# Reshaping a nanobody against a bacterial MIP18 family-like protein

The target was a bacterial MIP18 family-like domain-containing protein, possibly a single domain of it: MEKREILEILKRVYDPDYVDQSIVDMGLVSEEDITIKDQEIQIAYGLTAPMCPFSAAIGLMIQYAIEKKLGLPVTVRLKEEHRQAGVMEEVLKDPQKCQELISKLHEFGIMERCVRL

The starting binder was this nanobody: QVQLVESGGGLVQAGGSLRLSCAASGSISGIAVMGWYRQAPGKERELVAAIIIRNGITYYADSVKGRFTISRDNAKNTVYLQMNSLKPEDTAVYYCAAADFNLAKEYWGQGTQVTVSS

The site had two parts. Target loops presented Pro16, Asp17 and the stretch from Met51 to Phe54. Beside them, a helical surface offered greasy Leu101, Leu105 and Phe108, edged by charged Lys97, Lys104 and Glu107. The nanobody met the loops largely with CDR1 and CDR2, and the helical surface with CDR3 and its framework. Numbering runs sequentially along each chain, without an antibody scheme.

All the structures and binding effects we will see were computed, and none was tested at the bench. A script chose the mutations, and each mutant was compared with the best design so far, which we will call the template. Mutations always refer to the binder.

## Gly30 to Leu, Arg54 to Tyr, Phe101 to Arg, Leu103 to Val

The predicted verdict on this mutant was a severely impaired binder. It could not be placed reliably on the target. In the template, binder Arg54 formed a salt bridge with target Asp17, and binder Phe101 lay against target Leu101, Lys104, Leu105 and Phe108. Removing that bridge or putting charge into the greasy patch could each have hurt, but the mutations arrived together.

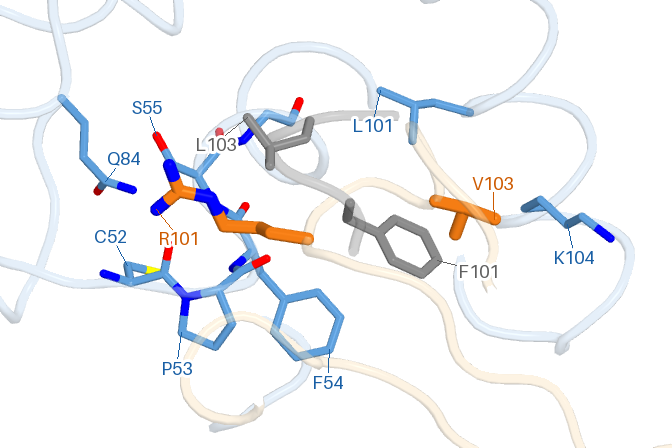
Phe101 to Arg and Leu103 to Val, overlaid on the template's pose near target Pro53, Phe54 and Leu101, with old side chains gray, new ones orange and target residues blue. The close-ups each come from a single predicted structure, whose polar contacts are dashed; the text goes by what most predictions agree on, which may be fewer bonds.

## Phe101 to Gly

As far as predicted binding went, Phe101 to Gly was highly detrimental. Here we had a single change, and no dependable pose survived it. Glycine left nothing to cover target Leu101, Leu105 and Phe108, suggesting that this CDR3 side chain was a hydrophobic anchor.

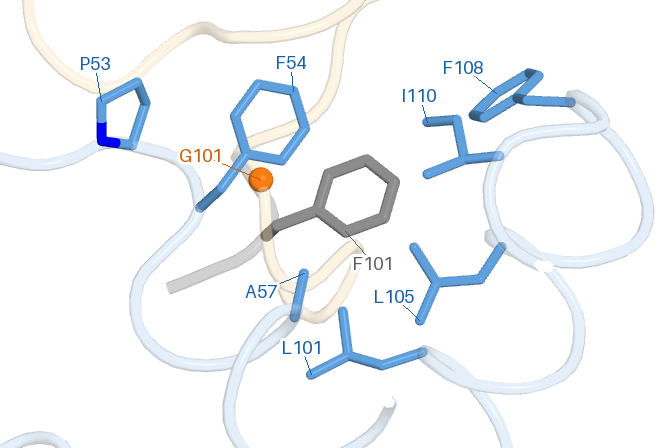
Phe101 to Gly, overlaid on the template's pose, with target Leu101, Leu105 and Phe108.

## Glu106 to Gly

Glu106 to Gly was computed to be strongly unfavorable. The CDR3 glutamate had leaned on target Lys104 and paired with its charge, whereas glycine hardly reached it. The pose shifted, binder Tyr37 lost its hydrogen bonds to target Lys104 and Glu107, and binder Val33 left target Phe54. A side chain here may have braced the interface, though this mutant could not separate charge from packing.

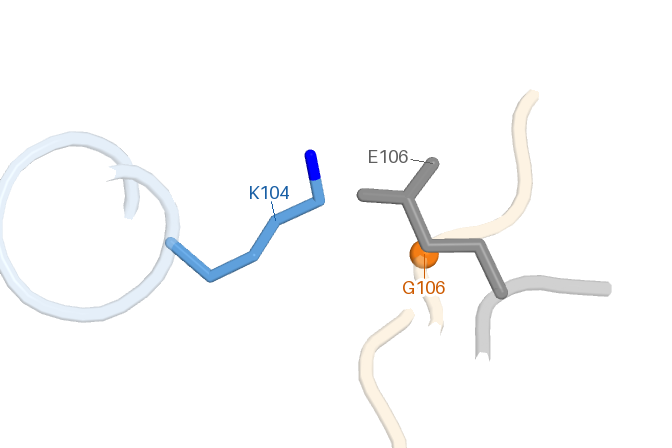
Glu106 to Gly beside target Lys104.

## Ala32 to Ile

The Ala32 to Ile mutant was one to drop, predicted to bind far worse. The CDR1 alanine had rested on target Pro53 and Phe54, and with isoleucine the pose became uncertain. Perhaps a side chain branching so close to the backbone fitted poorly there.

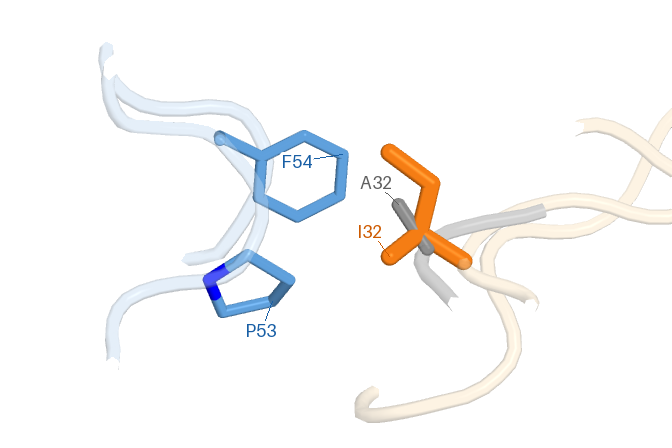
Ala32 to Ile beside target Pro53 and Phe54.

## Ala32 to Val

Carrying Ala32 to Val, the nanobody was expected to be a much weaker binder than the template. Again no trustworthy pose emerged. Valine is smaller than isoleucine but branches at the same carbon, which fitted the idea of crowding near target Pro53 and Phe54.

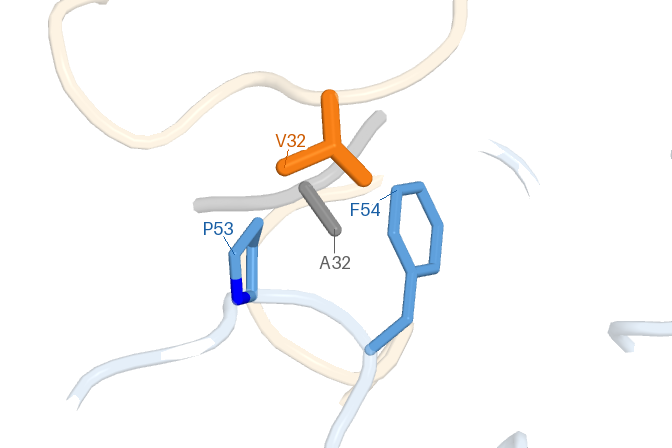
Ala32 to Val beside target Pro53 and Phe54.

## Gly30 to Asp, Arg54 to Tyr, Phe101 to Tyr, Glu106 to Ile

For this combination, the computed verdict was a badly impaired binder. Its position on the target was unresolved. It gave up the charges that paired with target Asp17 and Lys104 and added a hydroxyl to the anchoring ring, so we could not single out a cause.

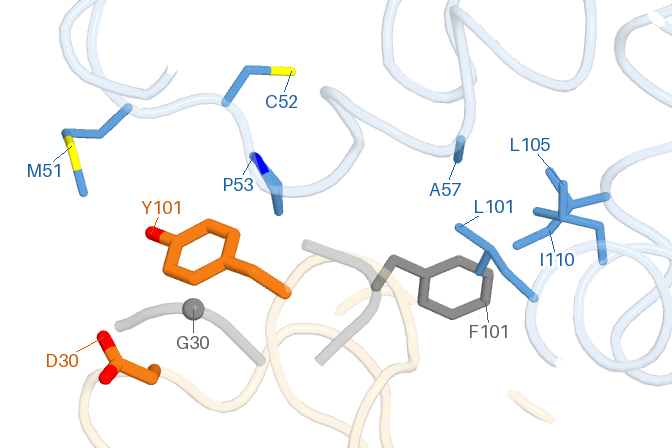
Phe101 to Tyr and Gly30 to Asp, with target Pro53, Leu101 and Leu105.

## Gly30 to Asn, Asn55 to Tyr, Phe101 to Asn, Leu103 to Lys

For modeled binding, these mutations were very harmful. No convincing complex formed. Binder Gly30 and Leu103 had only skimmed the target, while Asn55 had hydrogen-bonded to the backbone of target Pro16. Swapping the anchor for small, polar asparagine was a plausible culprit, though not an isolated one.

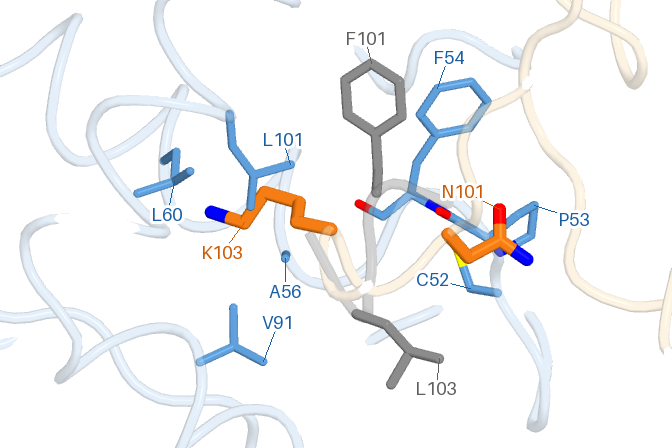
Phe101 to Asn and Leu103 to Lys, overlaid on the template's pose, with target Phe54, Val91 and Leu101.

## Ala32 to Val, Val33 to Arg, Leu103 to Thr, Glu106 to Asp

This set was predicted to be deeply unfavorable. The pose was again unreliable. Binder Val33 had sat against target Phe54 and Phe108, seemingly awkward surroundings for a charge. But valine at position 32 had already been damaging alone, so we learned little about the others.

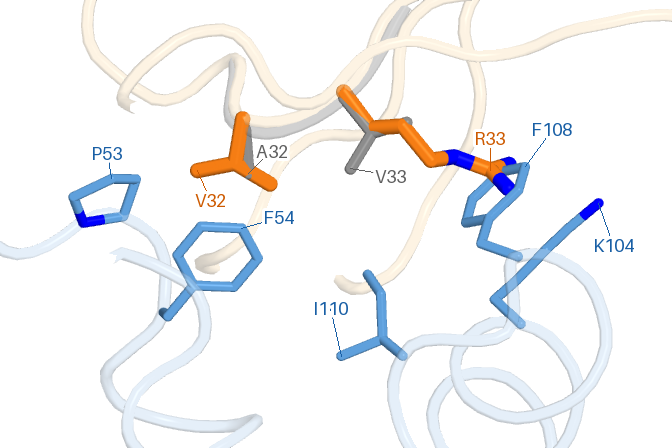
Val33 to Arg and Ala32 to Val, overlaid on the template's pose, with target Pro53, Phe54 and Phe108.

## Ala32 to Gly

The Ala32 to Gly mutant was a keeper, predicted to bind better, and became the template. Notice that glycine itself only grazed target Pro53 and Phe54. The gains came elsewhere: binder Arg54 reached target Tyr18, binder Ile57 met target Val19, and binder Phe101 added target Phe54. Losing the methyl group may have let the neighboring loops settle more snugly.

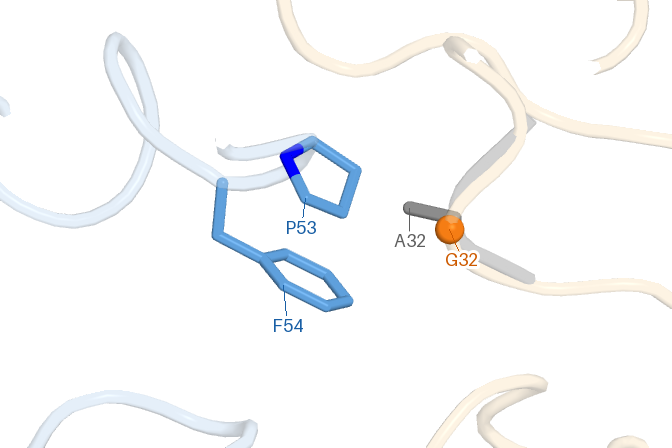
Ala32 to Gly beside target Pro53 and Phe54.

## Gly30 to Lys, Ile52 to Val, Arg54 to Val, Phe101 to Met

Carrying these mutations, the nanobody was modeled as a weaker binder than the template. In CDR2, Val52 lost target Pro16, and Val54 lacked arginine's salt bridge to target Asp17 and hydrogen bond to Tyr18. Binder Met101 kept most of the ring's partners but missed target Leu101, while binder Lys30 remained peripheral. The pose held, so a flexible hydrophobic side chain could apparently do part of the anchor's job.

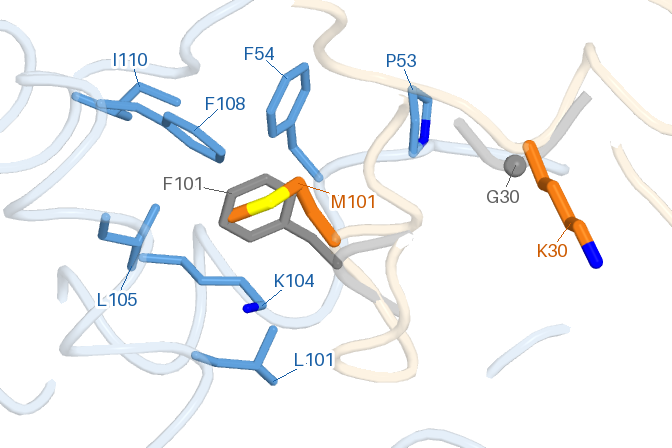
Phe101 to Met and Gly30 to Lys, with target Pro53, Phe54, Leu101 and Phe108.

## Asn55 to Trp, Ala99 to Phe, Ala104 to Glu, Glu106 to Tyr

The predicted verdict here was a greatly impaired binder. No pose could be trusted. Large rings replaced the binder's partners for target Pro16 and Lys104, and a charge replaced the alanine beside target Lys97 and Leu101. Crowding was conceivable, but we had no new contacts to check it against.

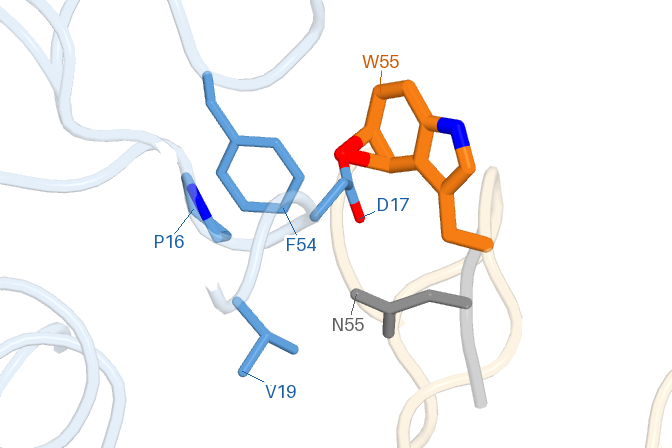
Asn55 to Trp near target Pro16, Asp17 and Val19.

## Val33 to Ile, Asn55 to Gly, Ile57 to Asn, Ala99 to Tyr

As far as computed binding went, this combination was beneficial, and it became the template. In CDR3, Ala99 had scarcely reached target Phe108, but tyrosine spread across Leu101, Lys104 and Phe108. Binder Gly55 traded the hydrogen bond with target Pro16 for one from its own backbone to target Asp17. Binder Ile33 kept target Phe108 but lost Phe54, and binder Asn57 largely let go of target Val19 and Arg113. Fuller coverage of the helix was an attractive explanation, although the credit belonged to the set.

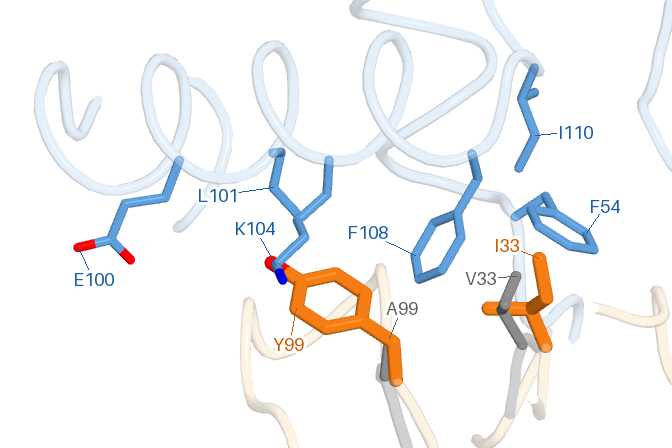
Val33 to Ile and Ala99 to Tyr, with target Phe54, Leu101, Lys104 and Phe108.

## Gly55 to Phe, Tyr59 to Glu, Tyr99 to Phe, Ala104 to Ile

These mutations were predicted to be sharply unfavorable. Binder Phe55 touched target Asp17 without the backbone hydrogen bond, and binder Phe99 retained only target Lys104. Yet binder Glu59 and Arg54 gained salt bridges to target Arg113 and Asp17, respectively, and binder Ile104 added target Val91 and Glu100. With so many gains, the contacts did not readily explain the size of the loss.

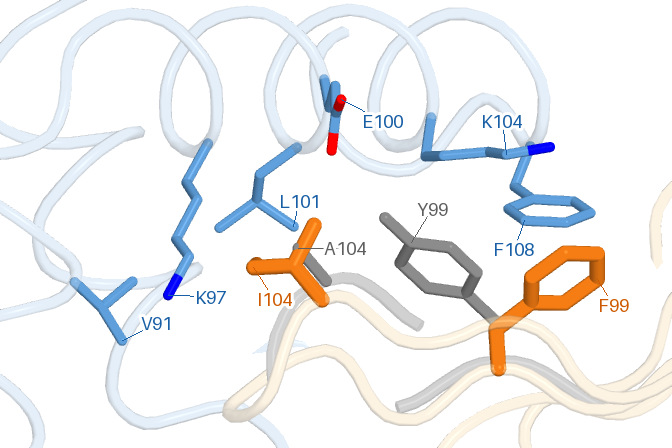
Ala104 to Ile and Tyr99 to Phe, with target Val91, Lys97, Leu101 and Lys104.

## Arg54 to Lys

The Arg54 to Lys mutant brought no clear predicted gain or loss, so arginine stayed. It had contacted target Asp17 and Pro53 and hydrogen-bonded to the Met51 backbone. Lysine stayed against Asp17 and bonded to target Tyr18 instead. Either long, positive side chain seemed to suit this acidic loop.

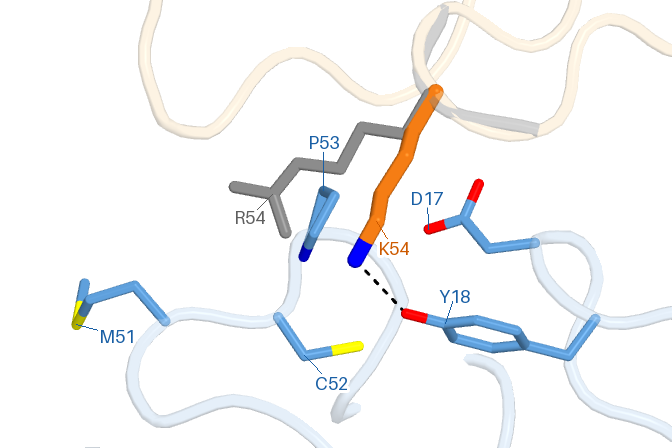
Arg54 to Lys among target Asp17, Tyr18, Met51 and Pro53.

## Gly30 to Val, Gly32 to Trp, Tyr99 to Asp, Leu103 to Gln

With this set, the nanobody was expected to bind more weakly than the template. Binder Trp32 found broad contact, including target Pro16, Pro53, Phe54 and Ile110, so bulk was not strictly excluded there. However, the hydrogen bonds from binder Tyr37 to target Glu107 and from binder Gly55 to target Asp17 disappeared. Binder Asp99 exchanged the ring's packing for a salt bridge with target Lys104, while binder Val30 and Gln103 stayed marginal. The new contacts apparently did not repay those lost.

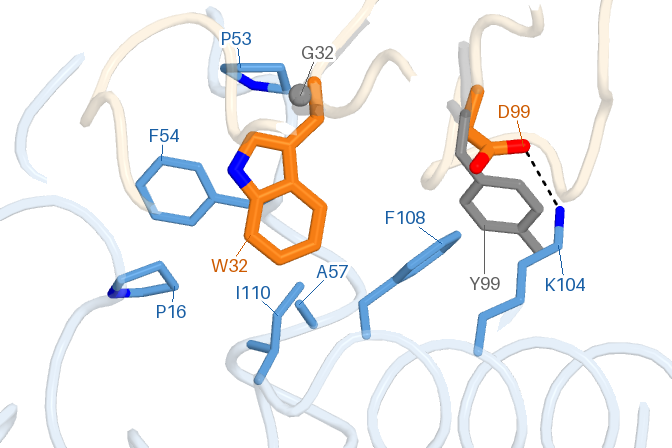
Gly32 to Trp and Tyr99 to Asp, with target Pro53, Phe54, Lys104 and Phe108.

## Ile52 to Leu, Tyr59 to Met, Ala104 to Val, Glu106 to Met

The computed verdict on this mutant was an improved binder, and it became the template. Binder Met59 settled on target Phe108, which tyrosine had only brushed, and binder Val104 added target Glu100 to Lys97 and Leu101. Binder Leu52 kept target Pro16 but released Phe54 and Ile110.

Now recall how poorly glycine fared at binder position 106. Methionine also gave up the salt bridge, but it lay against target Lys104, whose long stem is hydrocarbon. Packing there may have mattered more than charge, though the accompanying mutations could have compensated.

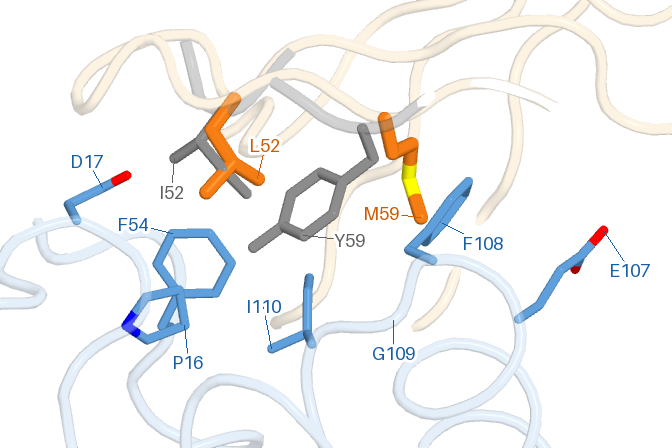
Ile52 to Leu and Tyr59 to Met, with target Pro16, Phe54, Phe108 and Ile110.

## Tyr99 to Phe

For predicted binding, Tyr99 to Phe was essentially neutral, and tyrosine stayed. Both rings covered target Leu101, Lys104 and Phe108, so the hydroxyl appeared dispensable. This also suggested that phenylalanine here was not, by itself, behind the poor showing of earlier combinations containing it.

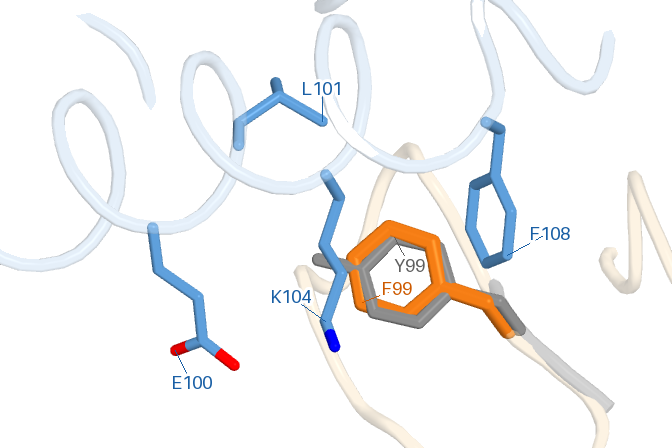
Tyr99 to Phe against target Leu101, Lys104 and Phe108.

## What the predictions favored

The best design combined Gly32 with Ile33, Gly55, Asn57 and Tyr99, and then Leu52, Met59, Val104 and Met106. It was predicted to bind far better than the start, with a confidently modeled interface.

Its sequence was: QVQLVESGGGLVQAGGSLRLSCAASGSISGIGIMGWYRQAPGKERELVAAILIRGGNTMYADSVKGRFTISRDNAKNTVYLQMNSLKPEDTAVYYCAAYDFNLVKMYWGQGTQVTVSS

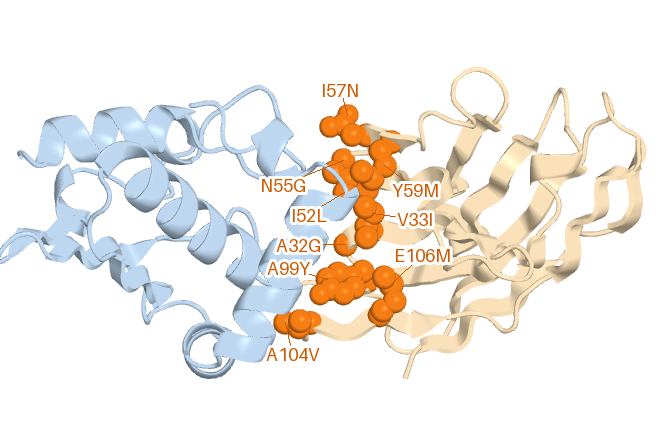
The whole final complex, with the target pale blue, the binder pale orange and side chains that differ from the start as orange spheres.

So what did this target want? Above all, the predictions favored hydrophobic cover over its Leu101, Leu105 and Phe108. Binder Phe101 supplied the anchor, beside an aromatic ring at position 99, while Ile33, Leu47, Ala50 and Met59 gathered around target Phe108. Binder Val104 and Met106 extended the packing along the helix, although they were only tested together with other mutations.

At the target's loops, the models favored glycine at binder position 32, a long positive side chain at 54 and, less certainly, glycine at 55. The binder also retained hydrogen bonds from Asn102 to the backbone of target Cys52, Ser55 and Ala56, and from Tyr37 to target Glu107, though neither binder residue was mutated.

The predictions argued most clearly against valine or isoleucine at binder position 32 and against stripping the side chain from 101 or 106. Polar replacements at 101 and large rings at 55 appeared only in combinations that fared poorly, and a new salt bridge was no guarantee of better predicted binding.